Reading a minibinder's interface with a glutaredoxin family protein

The target is a glutaredoxin family protein from Actinomycetota. Its site combines helices and loops, with aromatic, aliphatic and positively charged side chains.

Target sequence: MSELIFVTTDNCELCKKAENKIKFLKPFYQIREVDVQEDHKEFLLRVPVLIKNNKVIEEGIFSRLRVLINLFF

The starting binder, 77 residues long: GPPLPSPDEFARIARKGALSERAIRILYKFLLKEPDALRTLHRRIEAKADNPAFRRMLGSPTMLRIIENREAADAAD

Predicted complex (target, then binder):
Amino acid sequence: MSELIFVTTDNCELCKKAENKIKFLKPFYQIREVDVQEDHKEFLLRVPVLIKNNKVIEEGIFSRLRVLINLFF
Amino acid sequence: GPPLPSPDEFARIARKGALSERAIRILYKFLLKEPDALRTLHRRIEAKADNPAFRRMLGSPTMLRIIENREAADAAD
């Protein structure tokens, strides 16, 4: 099963919304949540961020459609 | 500006990319609300439709299930 990295932080409403936008992928991907303050600090001011194979798929305000397009098309 | 692909034009290119009829119907429904996304997706499929790995991925049962699961998530919102 392929892995996605979801870079997030506590007390972040945009991050909670982004988590909802990517949960349709949970049956198909291992989604590893990472606290930006502990890892991937380059994204500290850009969270939330979704990453596959070291490539940013989506950041900030998430769209299910853009996530689908960026992952597969 | 360039015109949006018609449903028939989108379906033709999506079939060339090996998407199933059900996947095509679901994707077009999503894309109607986002014309720039429709134009982008049509262009990307058209560019890769001859690539066997791309066709295998898009034509897989897993791809259809992902698209169906995204449809279900939208309906729950």
């Amino acid at each position: 099963m392929s892995e996605l990295i979801f870079v997030t932080t506590d007390n972040c409403e945009l991050c909670k919304k982004a988590e909802n936008k990517i949960k349709f992928l949970k049956p198909f991907y291992q989604i590893r949540e990472v606290d930006v303050q502990e890892d991937h600090k380059e994204f500290l001011l850009r969270v939330p961020v979704l990453i596959k194979n070291n490539k940013v798929i989506e950041e900030g305000i998430f769209s299910r459609l853009r996530v689908l397009i960026n992952l597969f098309f | 500006g360039p015109p949006l692909p018609s449903p028939d034009e989108f379906a033709r290119i999506a079939r060339k990319g090996a998407l199933s009829e059900r996947a095509i119907r679901i994707l077009y429904k999503f894309l109607l609300k986002e014309p720039d996304a429709l134009r982008t997706l049509h262009r990307r499929i058209e560019a890769k439709a001859d690539n066997p790995a791309f066709r295998r991925m898009l034509g897989s049962p897993t791809m259809l299930r992902i698209i169906e699961n995204r449809e279900a998530a939208d309906a729950a919102d």

All structures and outcomes here are computed, with a score for the predicted interface standing in for lab measurement. Each design mutates the parent, meaning the best binder so far.

1. What does aspartate in place of Arg65 do? This arginine, in the binder's fifth helix, lies against target Phe28. Result: The design is far inferior by the score, and the parent stays. Aspartate still touches Phe28, but a short, negative side chain is probably a poorer partner for an aromatic ring than a long, positive one.

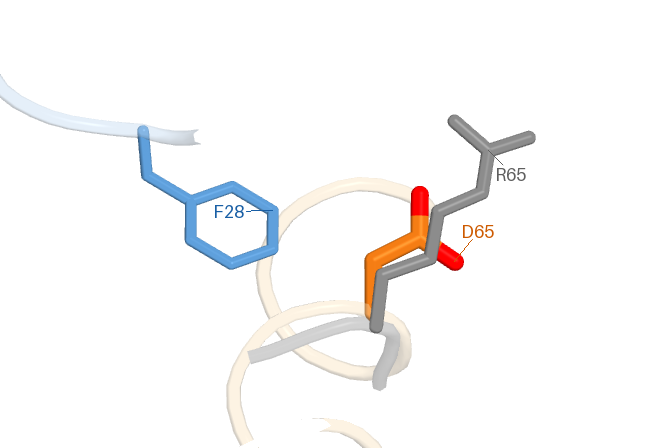
Aspartate (orange) in place of Arg65 (gray), with target Phe28 (blue). The close-ups each come from a single predicted structure, whose polar contacts are dashed; some don't hold up in repeat predictions, and the text doesn't count them.

2. How does alanine fare in place of Leu58, a fourth-helix residue resting on target Phe73? Result: By the score it is inferior, and it is dropped. Alanine hardly reaches Phe73, and other contacts shift: binder Ile45 leaves that ring as Leu19 arrives, and binder Arg65 leaves target Phe28. The rearranged packing may be what costs this particular parent.

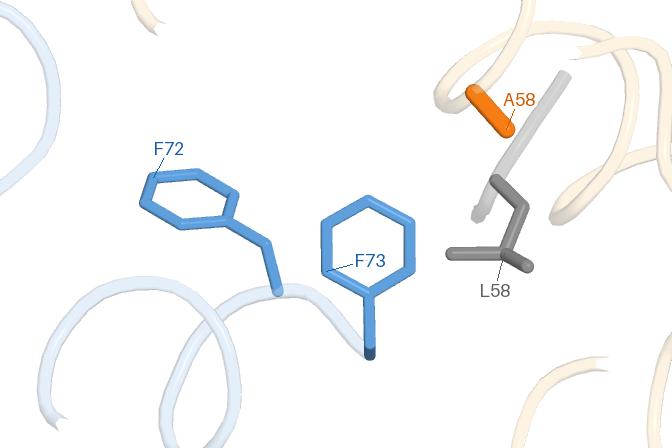
Alanine in place of Leu58, with target Phe72 and Phe73.

3. What about tryptophan in place of Arg44, with valine in place of Ile67? The third-helix arginine meets target Phe73, and the fifth-helix isoleucine grazes target Leu68. Result: The pair is far inferior by the score and is discarded. The binder has no reliable predicted placement. Tryptophan may crowd the site, but neither mutation is tested alone.

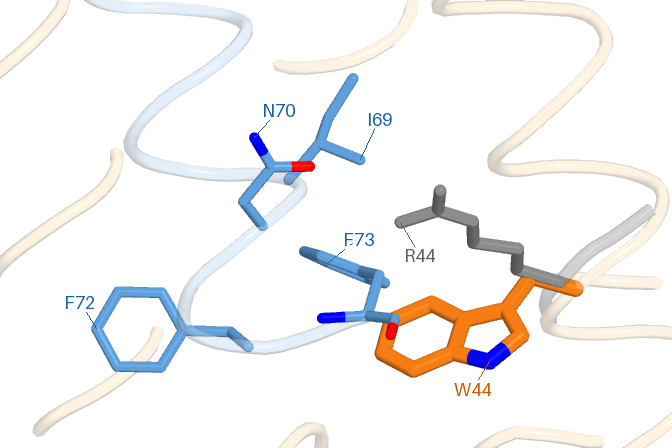
Tryptophan in place of Arg44, overlaid on the parent's pose, with target Ile69, Asn70, Phe72 and Phe73.

4. What happens with tyrosine in place of Leu41 and leucine in place of Ile45? Both original residues reach from the third helix to target Phe73. Result: The parent is far superior by the score and remains. The variant's position is too uncertain to read contacts from. Tyrosine's bulk and hydroxyl, leucine's different branching, or both may disturb the fit.

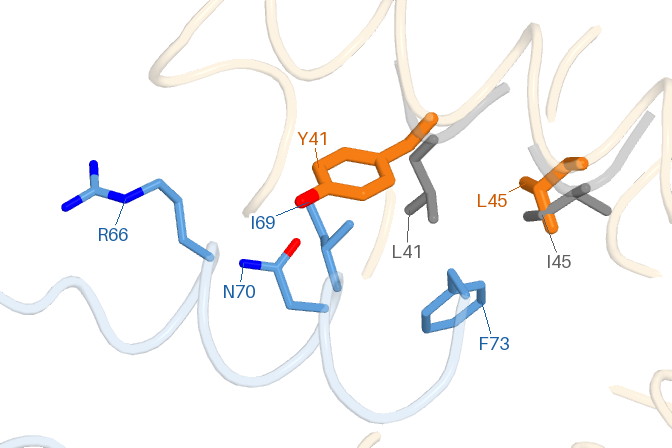
Tyrosine and leucine in place of Leu41 and Ile45, overlaid on the parent's pose, with target Arg66, Ile69, Asn70 and Phe73.

5. What comes of isoleucine in place of Phe30 and methionine in place of Arg70? The second-helix phenylalanine brushes target Leu65, while the fifth-helix arginine lies against target Phe24, Arg64 and Leu65. Result: Far superior by the score, this design becomes the parent, carrying both mutations forward. Ile30 still only brushes Leu65. Met70 keeps the arginine's partners and adds target Leu68, while binder Ile66 gains target Phe24 and binder Ile67 settles onto Leu68. Methionine plausibly suits this greasy patch and removes repulsion from Arg64, though its share of the gain is not isolated.

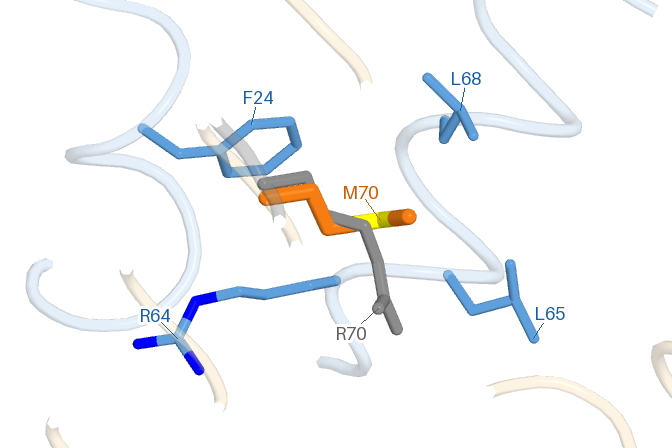
Methionine in place of Arg70, with target Phe24, Arg64, Leu65 and Leu68.

6. How does lysine do in place of Thr62, which skims target Phe28 from the fifth helix? Result: The score is about level, so threonine stays. Lysine's longer chain lies against Phe28, but that extra contact apparently adds little.

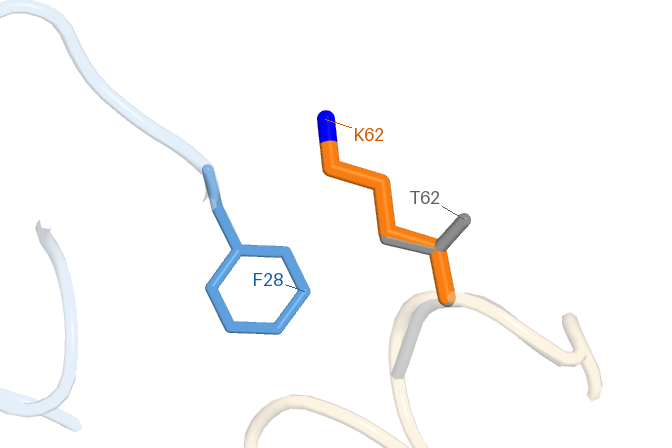
Lysine in place of Thr62, with target Phe28.

7. What follows from tryptophan in place of both Ile66 and Met70? In the fifth helix, Ile66 touches target Phe24, Phe28 and Phe72, and Met70 touches target Phe24, Arg64, Leu65 and Leu68. Result: This design is far inferior by the score and is set aside. No dependable binding arrangement emerges. Two large rings a helical turn apart probably overfill the space, although either alone could be responsible.

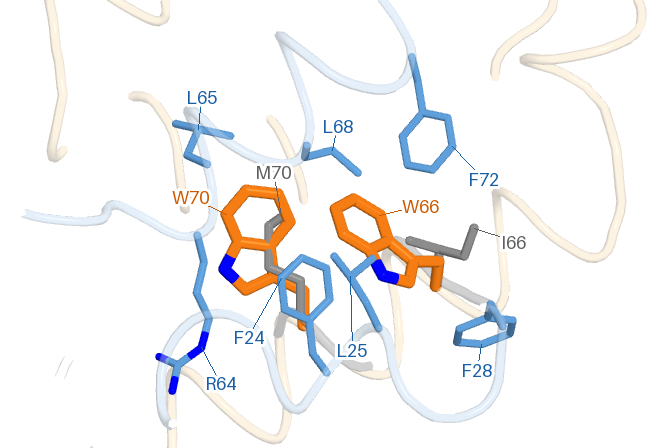
Tryptophans in place of Ile66 and Met70, overlaid on the parent's pose, with target residues including Phe24, Phe28, Leu68 and Phe72.

8. What does isoleucine do in place of Met57, a fourth-helix contact of target Phe72? Result: The two designs roughly tie, and the parent is kept. Isoleucine makes no consistent contact with the target, suggesting that methionine's reach to Phe72 is dispensable.

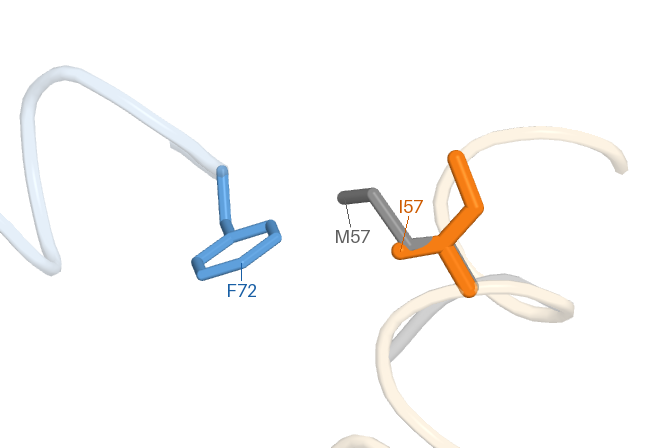
Isoleucine in place of Met57, with target Phe72.

9. What about alanine in place of both Gly17 and Leu58? The first-helix glycine has no regular target partner, and the leucine rests on target Phe73. Result: The design is comparable by the score, and neither mutation is kept. Neither alanine holds a target contact, while binder Glu34 gains a salt bridge to target Arg66. Ala58 was inferior in design 2 despite that same bridge, so either the newer parent or Ala17 may cushion the loss.

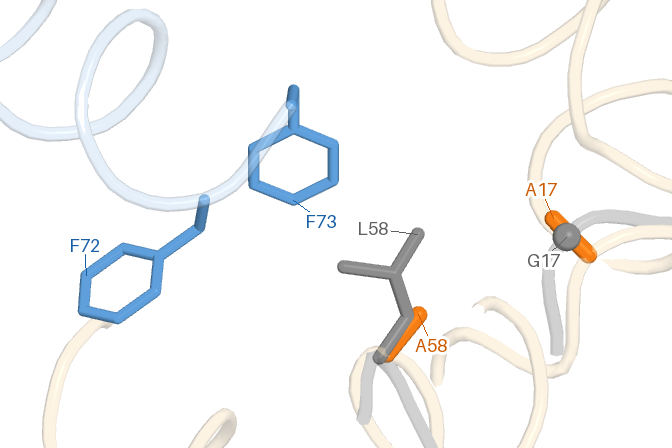
Alanines in place of Leu58 and Gly17, with target Phe72 and Phe73.

10. How do methionine in place of Ile66 and alanine in place of Asp74 fare? Both sit in the fifth helix, where the isoleucine meets target Phe24, Phe28 and Phe72 and the aspartate forms a salt bridge with target Arg64. Result: The score hardly moves, and the parent stands. Met66 keeps all three rings and adds target Leu25 and Leu68. Ala74 loses the bridge, binder Asp77 loses its own to target Lys21, and binder Ile67 leaves Leu68. Gains and losses may cancel, or each may be small.

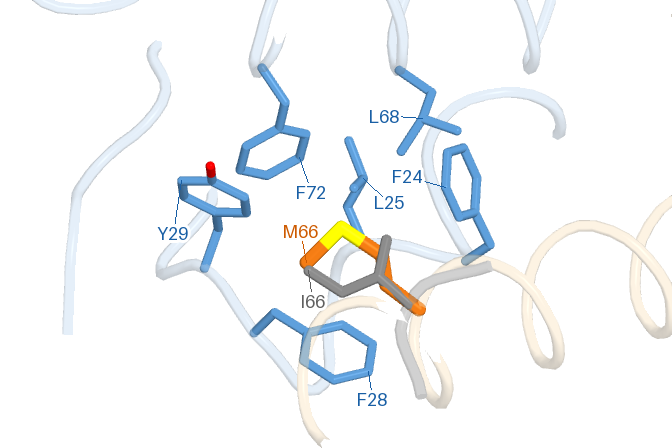
Methionine in place of Ile66, with target Phe24, Leu25, Phe28, Tyr29, Leu68 and Phe72.

11. What happens with valine in place of Leu31 and methionine in place of Leu41? Leu31, in the second helix, touches target Leu65, and Leu41 now meets target Ile69 and Phe73. Result: Neither superior nor inferior by the score, the pair is not adopted. Both replacements keep the same partners, so these positions seem to accept other nonaromatic, hydrophobic shapes.

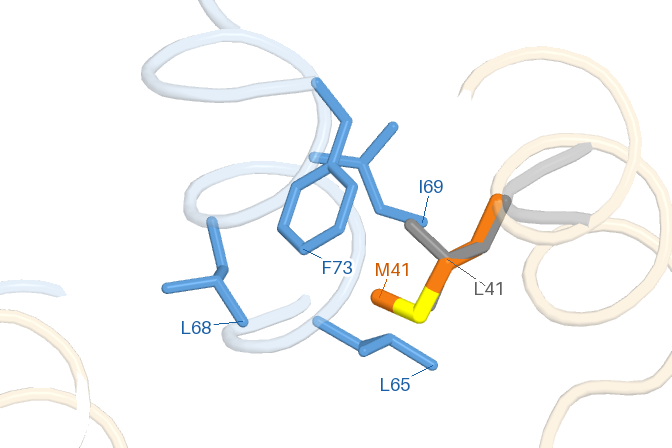
Methionine in place of Leu41, with target Leu65, Leu68, Ile69 and Phe73.

12. What about tryptophan in place of Glu34 and methionine in place of Lys48? The loop glutamate hydrogen-bonds to target Ser63 and touches target Leu65, and the third-helix lysine hydrogen-bonds to the backbone of target Phe73. Result: It is about even by the score, leaving the parent unchanged. Trp34 lies on Leu65 and Met48 has no steady partner. Both hydrogen bonds vanish, along with some packing on target Leu65 and Ile69, so neither bond appears essential.

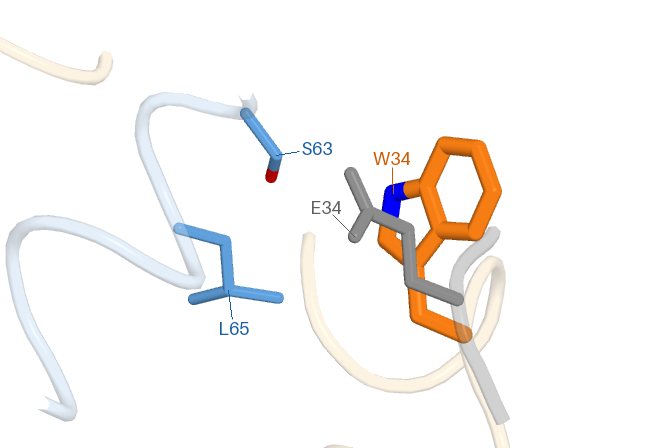
Tryptophan in place of Glu34, with target Ser63 and Leu65.

13. How does tryptophan fare in place of Thr62, with its glancing contact to target Phe28? Result: The score is much the same, and threonine again stays. Tryptophan reaches both Phe28 and target Phe72. As with lysine, covering more of the target from this position seems to bring little.

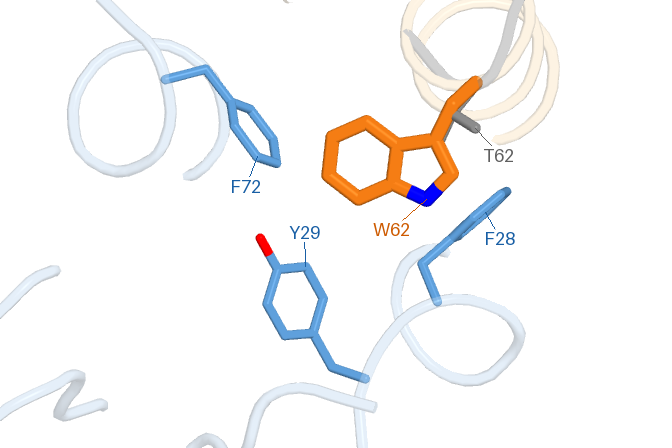
Tryptophan in place of Thr62, with target Phe28, Tyr29 and Phe72.

14. What does serine do in place of Asp74, the salt-bridge partner of target Arg64? Result: The design is on a par with the parent, which is retained. Serine only grazes Arg64, and binder Asp77 loses its bridge to target Lys21. These charge pairs may be worth little because water competes for them.

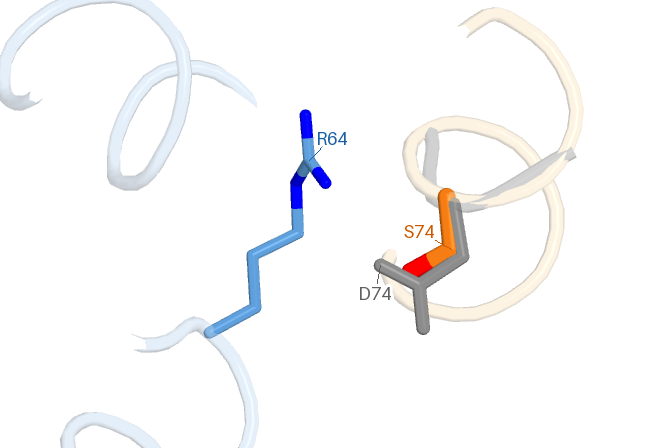
Serine in place of Asp74, with target Arg64.

15. What comes of isoleucine in place of Thr40, a third-helix residue that just reaches target Ile69? Result: By the score little changes, and the parent carries on. Isoleucine touches Ile69 just as lightly, so its added hydrophobic surface probably goes unused.

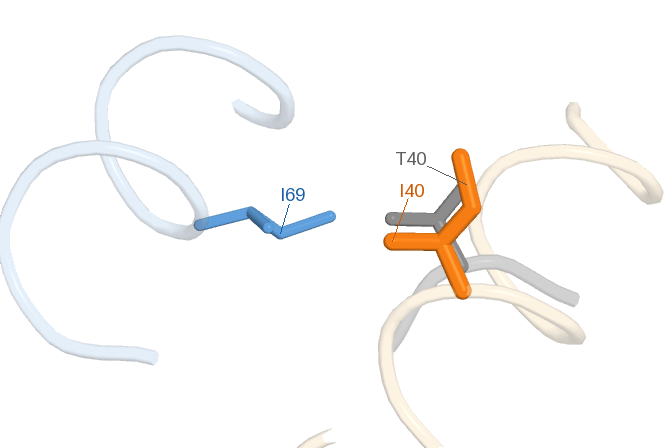
Isoleucine in place of Thr40, with target Ile69.

16. How does glycine do in place of Leu31, which rests on target Leu65 from the second helix? Result: The design is superior by the score and becomes the parent. Glycine scarcely touches Leu65, binder Glu34 leaves it, and binder Asp74 loses its bridge to target Arg64, while binder Asn69 gains packing on target Phe24. These contacts do not readily explain the gain. Since valine made little difference in design 11, removing the side chain entirely may let the binder settle differently.

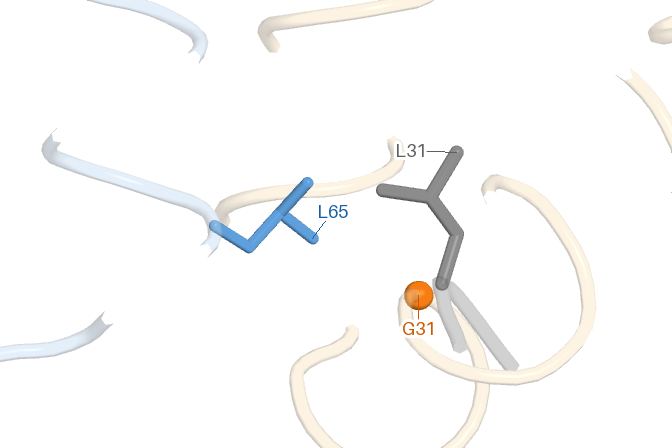
Glycine in place of Leu31, with target Leu65.

The best of the series is design 16, with isoleucine in place of Phe30, glycine in place of Leu31 and methionine in place of Arg70. It is far superior to the start by the score, and its interface is predicted with confidence.

Its sequence: GPPLPSPDEFARIARKGALSERAIRILYKIGLKEPDALRTLHRRIEAKADNPAFRRMLGSPTMLRIIENMEAADAAD

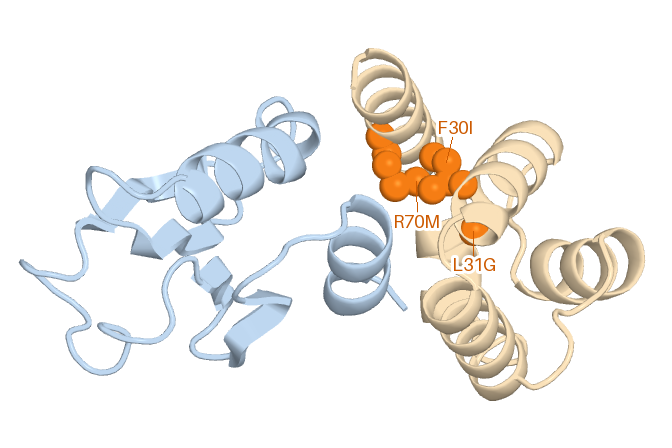
The final complex, with the target pale blue, the binder pale orange and the side chains that differ from the start as orange spheres.

So what does this target want? The predictions favor hydrophobic side chains of moderate size against its phenylalanines and leucines. The binder's fifth helix supplies much of this: isoleucine or methionine at 66 spans target Phe24, Phe28 and Phe72, and Met70, introduced alongside Ile30, covers target Phe24, Arg64, Leu65 and Leu68. At binder position 65, arginine is much preferred to aspartate beside target Phe28. A second cluster, binder Leu41, Arg44, Ile45, Phe54 and Leu58, surrounds target Phe73. It accepts methionine at 41, while tolerance of alanine at 58 depends on the rest of the sequence. At binder position 31, glycine is favored over leucine.

The predictions give little weight to extra bulk at binder positions 40 and 62, or to the polar contacts of binder Glu34, Lys48 and Asp74. They argue against adding large aromatics within the two clusters: every design with one at binder position 41, 44, 66 or 70 is far inferior by the score, although each carries two mutations.